Antibody recognition of a DUF559 domain-containing protein

A surface that mixes charged and hydrophobic side chains poses a chemical problem: a partner must cover the nonpolar groups while compensating the charges for the water they lose. This site, on a DUF559 domain-containing protein from Pasteurellaceae, is such a surface, formed largely by an acidic helix and neighbouring loops. All structures and outcomes described here were computed, and none was tested experimentally.

Target sequence: MRNQNKQLAQYATELRRNMTDAEYALWYHLRNKNFCGIRFNRQVIIGRYIVDFCCRRLKLIIELDGIQHIEQARYDLERTKYLNNKGYKVIRFWNDEVLTKIDNVLEEIYIEIEQLSPLSLRQLPP

Starting antibody Fv: VH: QVQLVQSGAEVKKPGASVKVSCKASGYTFIGYFIHWVRQAPGQGLEWMGYIFPRLGEIKYNEKFKGKATMTSDTSASTAYMELSSLRSDDTAVYYCARKLRGKSYFAYWGQGTTVTVSS VL: DIVMTQSPSTLSASVGDRVTITCKASQSIGSDVAWYQQKPGKAPKLLISDANKLQSGVPSRFSGSGSGTEFTLTISSLQPDDFATYFCQQYIGSPPTFGQGTKLEIK

The predicted pose of the binder on its target:
């Protein structure tokens, strides 16, 4: 267990240094509280999984999927169920959506933030 | 019901500028991109770019960089597009549009603003 | 940019006719095509999405087909309200691009 936790932490650190094009494109909009004043972090450890983007306060996870995810549908269902049981809402986007339709992606993230936000967060200035 | 209502027709001389407005209602304005689309007389449609009012995120079609400036006023639920250094070939109808939620095509359109540039 | 080329540019037809309008893409766009109707002085109206999905409130005489690079809009029995200009639009790439339009005129 101790070695497994250290390996996971090291792997998460390596993933943070080696972004895909889609991850970089979305991170550009989420970083530094740029998106609605919400803090997102990349490659966050939640239990036994490393998730692409996470806001811990809102318990919102954003995952980016490559085309090969069609082959891994059962794994994705089990992963999502695990994260849901930890109290997280998981939303997913295809890498191609992020790269070619970022406006759609940002619209959906905004809607999720609105639905998950306490009233005090919704009253923050733009 | 989503509505996009644009400012009225404009007649301008070459070298002037014009600012077209697009007032939105019937939805949460700051949560959706506003797109701008141009239609020259007797011609097809050209996408000009978009703005995300919540963040001020803007993307221009390369063809219109330096010509168009997109802004918004969140308190008035209004998007703007300014065209500078007008030329006769800027004569067109200019539309604001919004995508259907979660889709990549335009379901909602303003009525259009005719800009005529003549000497 | 992905070029969308429509044919014909102008189509003359009578009420009751079956008409077909073609849109060709310069590269494969899957099924990411929308069709719009535009009447003079009006904004475009969305008719069909995803190449063949009829939008709510659009008469069933309109249909779309195609995939890859070639797409068609068909009006099975032309009505007086259908005389307009029709545009295709691709939305797989950035920027989104439109066909140059097909003007459907009364014969």

Numbering is sequential along each chain. Antibody residues are marked heavy or light, and unmarked residues belong to the target. Each variant was made from the best design so far, called the template.

1. Heavy Gly31→Tyr with heavy Lys99→Arg was expected to weaken binding greatly. In the template, heavy Gly31 in CDR-H1 grazed Glu107 and Tyr110, while heavy Lys99 in CDR-H3 formed a salt bridge with Asp103 and a hydrogen bond to Asn104. The variant could not be placed reliably on the target, and neither change could be blamed alone.

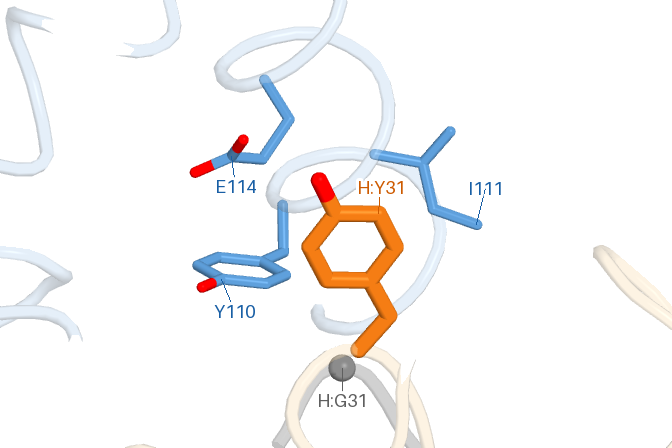
Heavy Gly31→Tyr near Tyr110, Ile111 and Glu114, with the old residue gray, the new one orange and the target blue. Each close-up shows one of several predicted models, with close polar atoms joined by dashes; the description keeps to bonds found in a majority of the models.

2. Under heavy Glu57→Leu with light Ile92→Tyr, predicted binding improved, and both changes entered the template. Heavy Leu57 in CDR-H2 lay against His29, as the glutamate had, and light Tyr92 in CDR-L3 remained at the fringe of Thr100 and Lys101. Leucine may have been cheaper to bury than a carboxylate, but the two contributions were not separated.

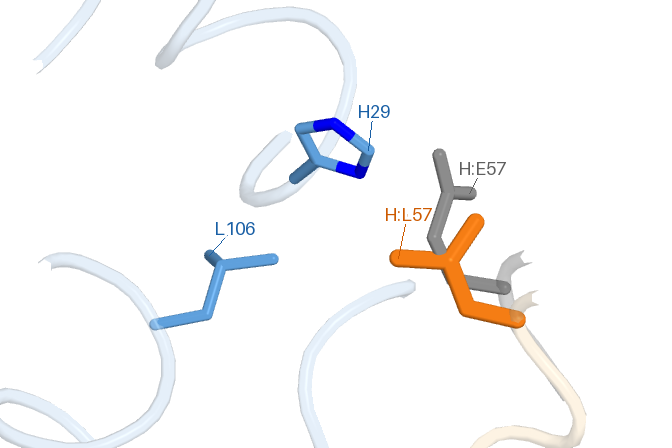
Heavy Glu57→Leu beside His29 and Leu106.

3. Modeling suggested that, upon heavy Phe33→Tyr, the antibody roughly retained its affinity. This CDR-H1 residue gained a hydrogen bond to the Asp103 backbone but gave up its Leu106 contact and its backbone hydrogen bond to Glu107. The pose shifted, pairing heavy Lys99 with Glu107 and breaking the bond from heavy His35 to Asp103. Gains apparently balanced losses, and the template stood.

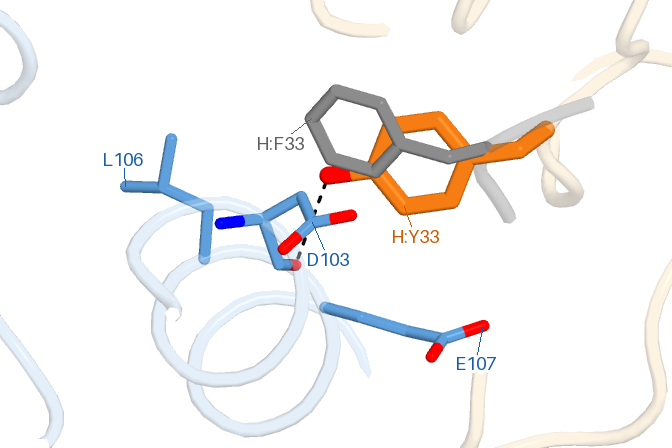
Heavy Phe33→Tyr with Asp103, Leu106 and Glu107.

4. When heavy Gly31→Tyr was applied alone, binding was expected to persist about unchanged. The ring reached Tyr110, Ile111 and Glu114, yet this wider contact brought no advantage, and glycine was kept. Tolerance of tyrosine here pointed to heavy Lys99→Arg as the likely liability in variant 1.

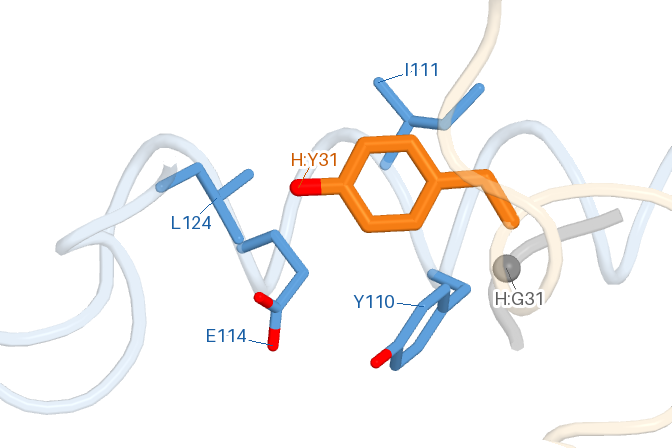
Heavy Gly31→Tyr with Tyr110, Ile111, Glu114 and Leu124.

5. Computed binding under heavy Arg54→His was improved, and the change was carried forward. The CDR-H2 arginine had touched Cys36, Tyr110 and Leu124. Histidine exchanged Leu124 for Phe35 and formed a hydrogen bond to the Cys36 backbone, while heavy Phe52 moved from Tyr110 to Leu106. A shorter, largely neutral side chain seemed better suited to this nonpolar patch.

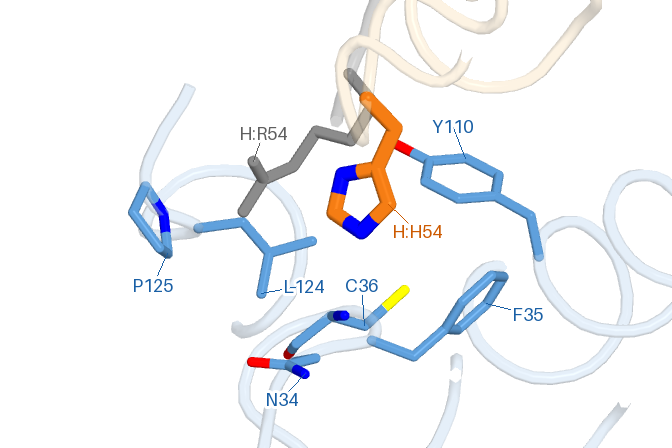
Heavy Arg54→His near Phe35, Cys36, Tyr110 and Leu124.

6. Upon heavy Gly31→Ala with heavy Lys99→Arg, the antibody lost much of its modeled affinity. No dependable pose emerged, so new contacts could not be assigned. The arginine was shared with variant 1, suggesting that its broad guanidinium could not replace lysine's compact ammonium group at Asp103 and Asn104, although that change was never made alone.

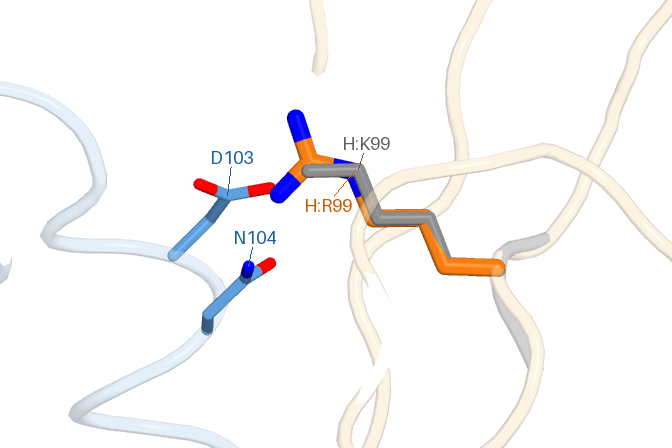
Heavy Lys99→Arg, laid onto the template's pose, with Asp103 and Asn104.

7. With heavy Tyr32→His, the hold on the target was predicted to weaken. The CDR-H1 tyrosine had spanned Glu107 and Ile111, whereas histidine reached only Glu107. Heavy His54 also lost its bond to Cys36. The smaller, more polar ring probably covered the helix less well.

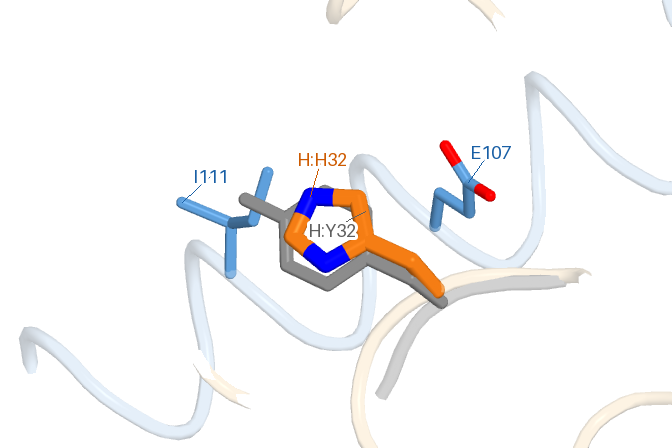
Heavy Tyr32→His beside Glu107 and Ile111.

8. Under heavy Ile30→Trp with heavy His54→Trp, predicted binding was severely impaired. Both original residues had rested on Tyr110, and neither replacement did: heavy Trp30 in CDR-H1 met Pro126, while heavy Trp54 met Cys36 and Leu124. One or both indoles may have been too bulky to settle beside Tyr110.

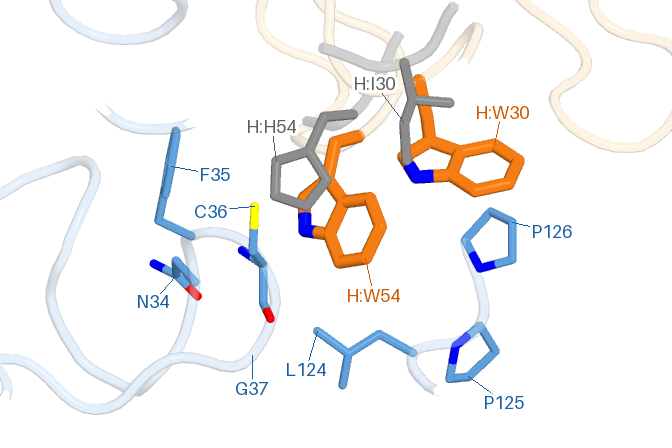
Heavy Ile30→Trp and heavy His54→Trp near Phe35, Cys36, Leu124 and Pro126.

9. Modeling suggested that heavy Gly31→His cost the antibody affinity. Histidine lay against Tyr110 and Ile111 and hydrogen-bonded to Glu114, but heavy Thr28 left Tyr110, heavy Tyr32 left Ile111, and heavy His54 lost its bond to Cys36. The new contacts apparently did not repay the disturbance nearby.

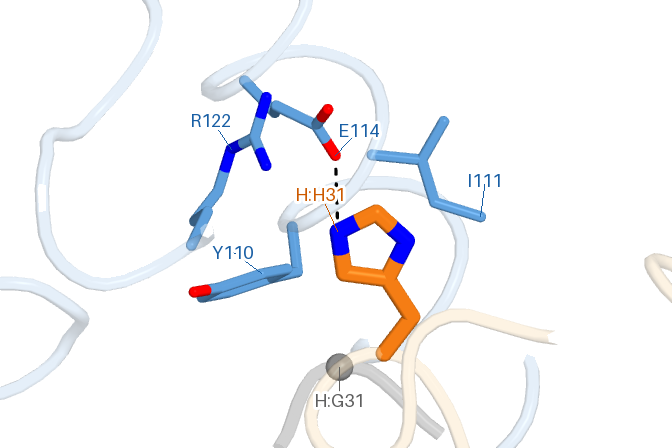
Heavy Gly31→His with Tyr110, Ile111, Glu114 and Arg122.

10. When heavy His54→Val was applied, binding was expected to strengthen, and this variant became the template. Valine kept only the Tyr110 contact, giving up Phe35 and Cys36. Elsewhere, heavy Phe52 reached Glu107, heavy Ser104 met Lys101, and heavy Lys103 gained a backbone hydrogen bond to Asn104. The progression from arginine through histidine to valine suggested that a compact residue let the other contacts settle, making the bond to Cys36 dispensable.

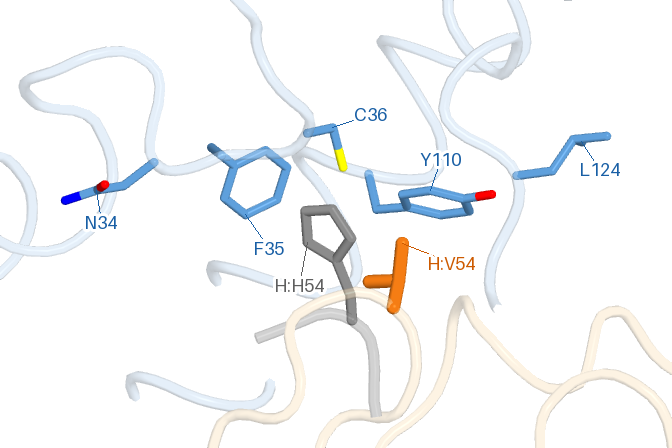
Heavy His54→Val near Phe35, Cys36 and Tyr110.

11. Computed binding under heavy Gly31→Arg was greatly impaired. Arginine formed a salt bridge with Glu114, but the pose shifted, parting heavy Ile30 from Tyr110, heavy Tyr32 from Glu107 and heavy Phe33 from Leu106. Even with further salt bridges from CDR-H3, charge pairing seemed a poor substitute for the close fit of CDR-H1.

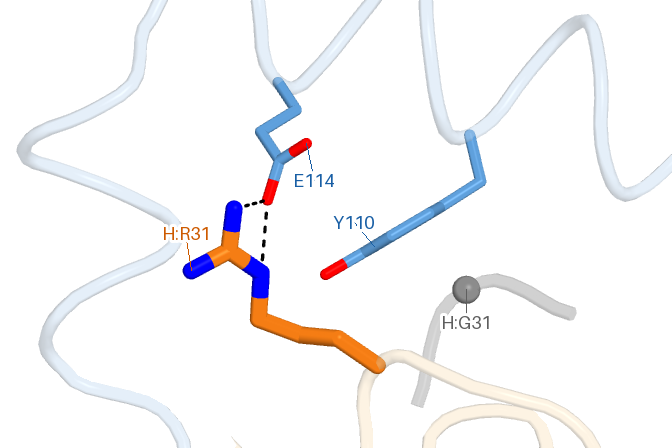
Heavy Gly31→Arg beside Tyr110 and Glu114.

12. Upon heavy Thr28→Arg, the antibody kept about the same modeled affinity, and the change was not adopted. The CDR-H1 threonine had only brushed Glu114, whereas arginine formed a salt bridge with it and left other contacts intact. At the rim of an interface, such an ion pair may barely repay its cost in hydration and flexibility.

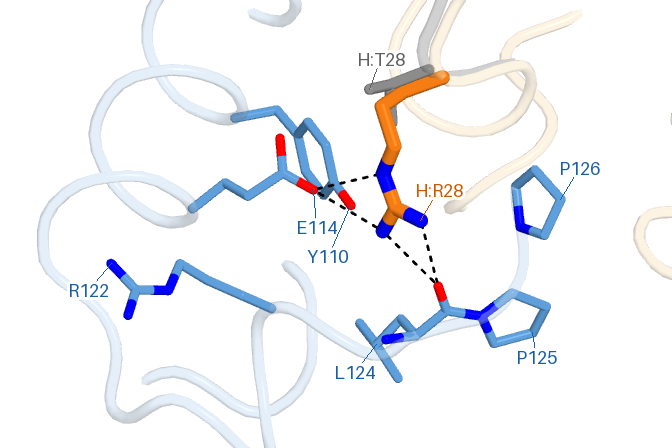
Heavy Thr28→Arg near Tyr110, Glu114 and Arg122.

13. With heavy Ser104→Arg, binding was predicted to weaken sharply. The CDR-H3 serine had touched Lys101 and hydrogen-bonded to Asn104. Arginine lost that bond and placed a positive charge beside Lys101, which also lost its backbone hydrogen bond with light Tyr91. Repulsion and crowding were both plausible causes.

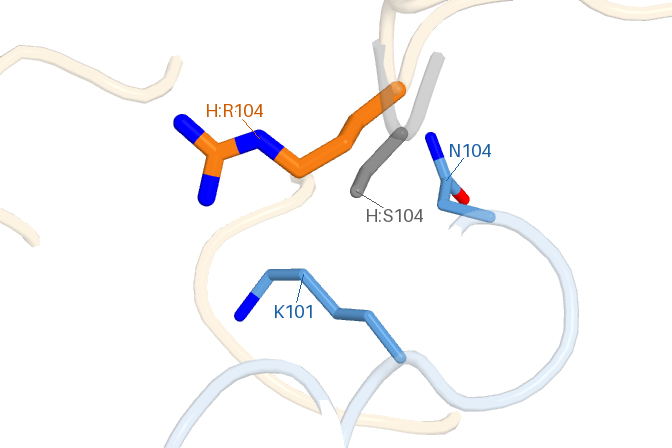
Heavy Ser104→Arg with Lys101 and Asn104.

14. Under heavy Phe33→Lys, predicted binding was far poorer. The ring had covered Asp103, Leu106 and Glu107, and without it no trustworthy pose was found. Since tyrosine had been tolerated, the position appeared to need an aromatic surface more than a charge complementary to the nearby acids.

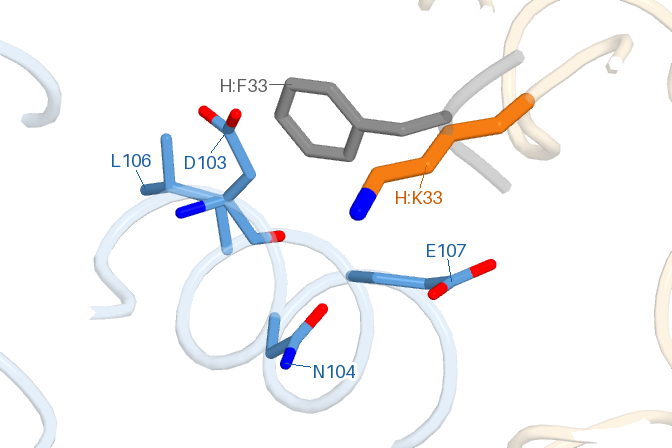
Heavy Phe33→Lys with Asp103, Asn104, Leu106 and Glu107.

15. Modeling suggested that, upon heavy Gly31→Phe, the antibody lost affinity. The ring lay on Tyr110 and Glu114, while heavy Ile30 lost Tyr110 and heavy Leu55 moved from Phe35 to Tyr110. Displacement of neighbours again seemed the likely cost. Tyrosine had been tolerated in an earlier template, and the contacts did not settle whether its hydroxyl or that background made the difference.

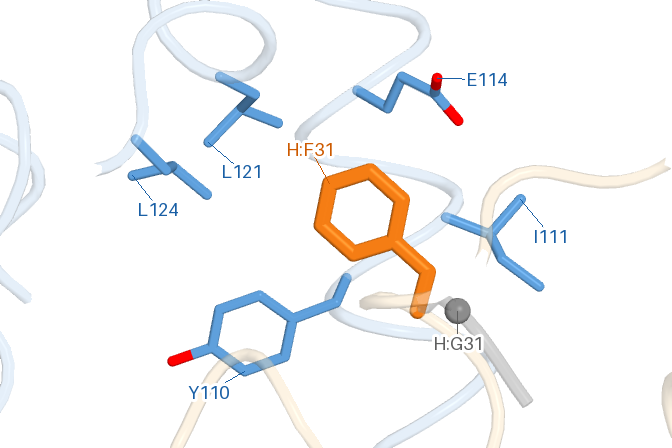
Heavy Gly31→Phe near Tyr110, Ile111 and Glu114.

16. When heavy Phe52→Trp and heavy Leu57→Asn were applied together in CDR-H2, binding was expected to weaken. Tryptophan kept Phe35 and Leu106 but exchanged Glu107 for Tyr110, and asparagine scarcely reached His29, where leucine had rested. Lost nonpolar contact may have contributed, but either change could have been responsible.

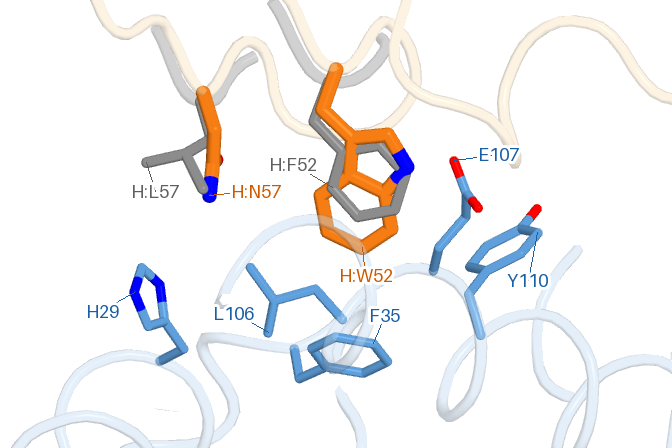
Heavy Phe52→Trp and heavy Leu57→Asn with His29, Phe35, Leu106, Glu107 and Tyr110.

The best design was variant 10, carrying heavy Arg54→Val, heavy Glu57→Leu and light Ile92→Tyr. It was predicted to bind far better than the starting antibody, with a confidently modeled interface.

Final sequence: VH: QVQLVQSGAEVKKPGASVKVSCKASGYTFIGYFIHWVRQAPGQGLEWMGYIFPVLGLIKYNEKFKGKATMTSDTSASTAYMELSSLRSDDTAVYYCARKLRGKSYFAYWGQGTTVTVSS VL: DIVMTQSPSTLSASVGDRVTITCKASQSIGSDVAWYQQKPGKAPKLLISDANKLQSGVPSRFSGSGSGTEFTLTISSLQPDDFATYFCQQYYGSPPTFGQGTKLEIK

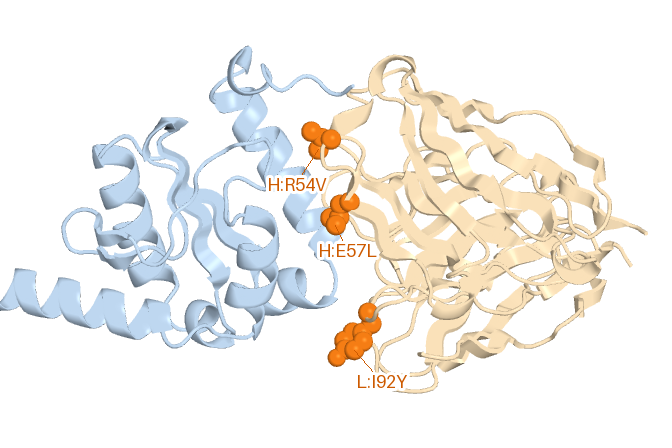
The final complex, with the target pale blue, the antibody pale orange and the side chains that differ from the start as orange spheres.

The predictions favored a closely fitted polar centre, with heavy Lys99, heavy His35 and a small, hydrogen-bonding heavy Ser104 gathered around Asp103 and Asn104, and heavy Arg101 paired with Glu108. Beside it, they favored aromatic cover of Leu106 and Glu107 by heavy Tyr32, heavy Phe33 and heavy Phe52. Aliphatic residues completed the fit: heavy Ile30 and a compact heavy Val54 on Tyr110, heavy Leu55 on Phe35, and heavy Leu57 on His29. Nothing tried surpassed glycine at heavy position 31.

The predictions disfavored a positive charge beside Lys101, lysine in place of heavy Phe33 and, probably, arginine in place of heavy Lys99. Variants adding tryptophan also fared poorly, though only paired changes were examined. Reaching for Glu114 brought no predicted gain, and tended to cost when established packing on the helix was displaced.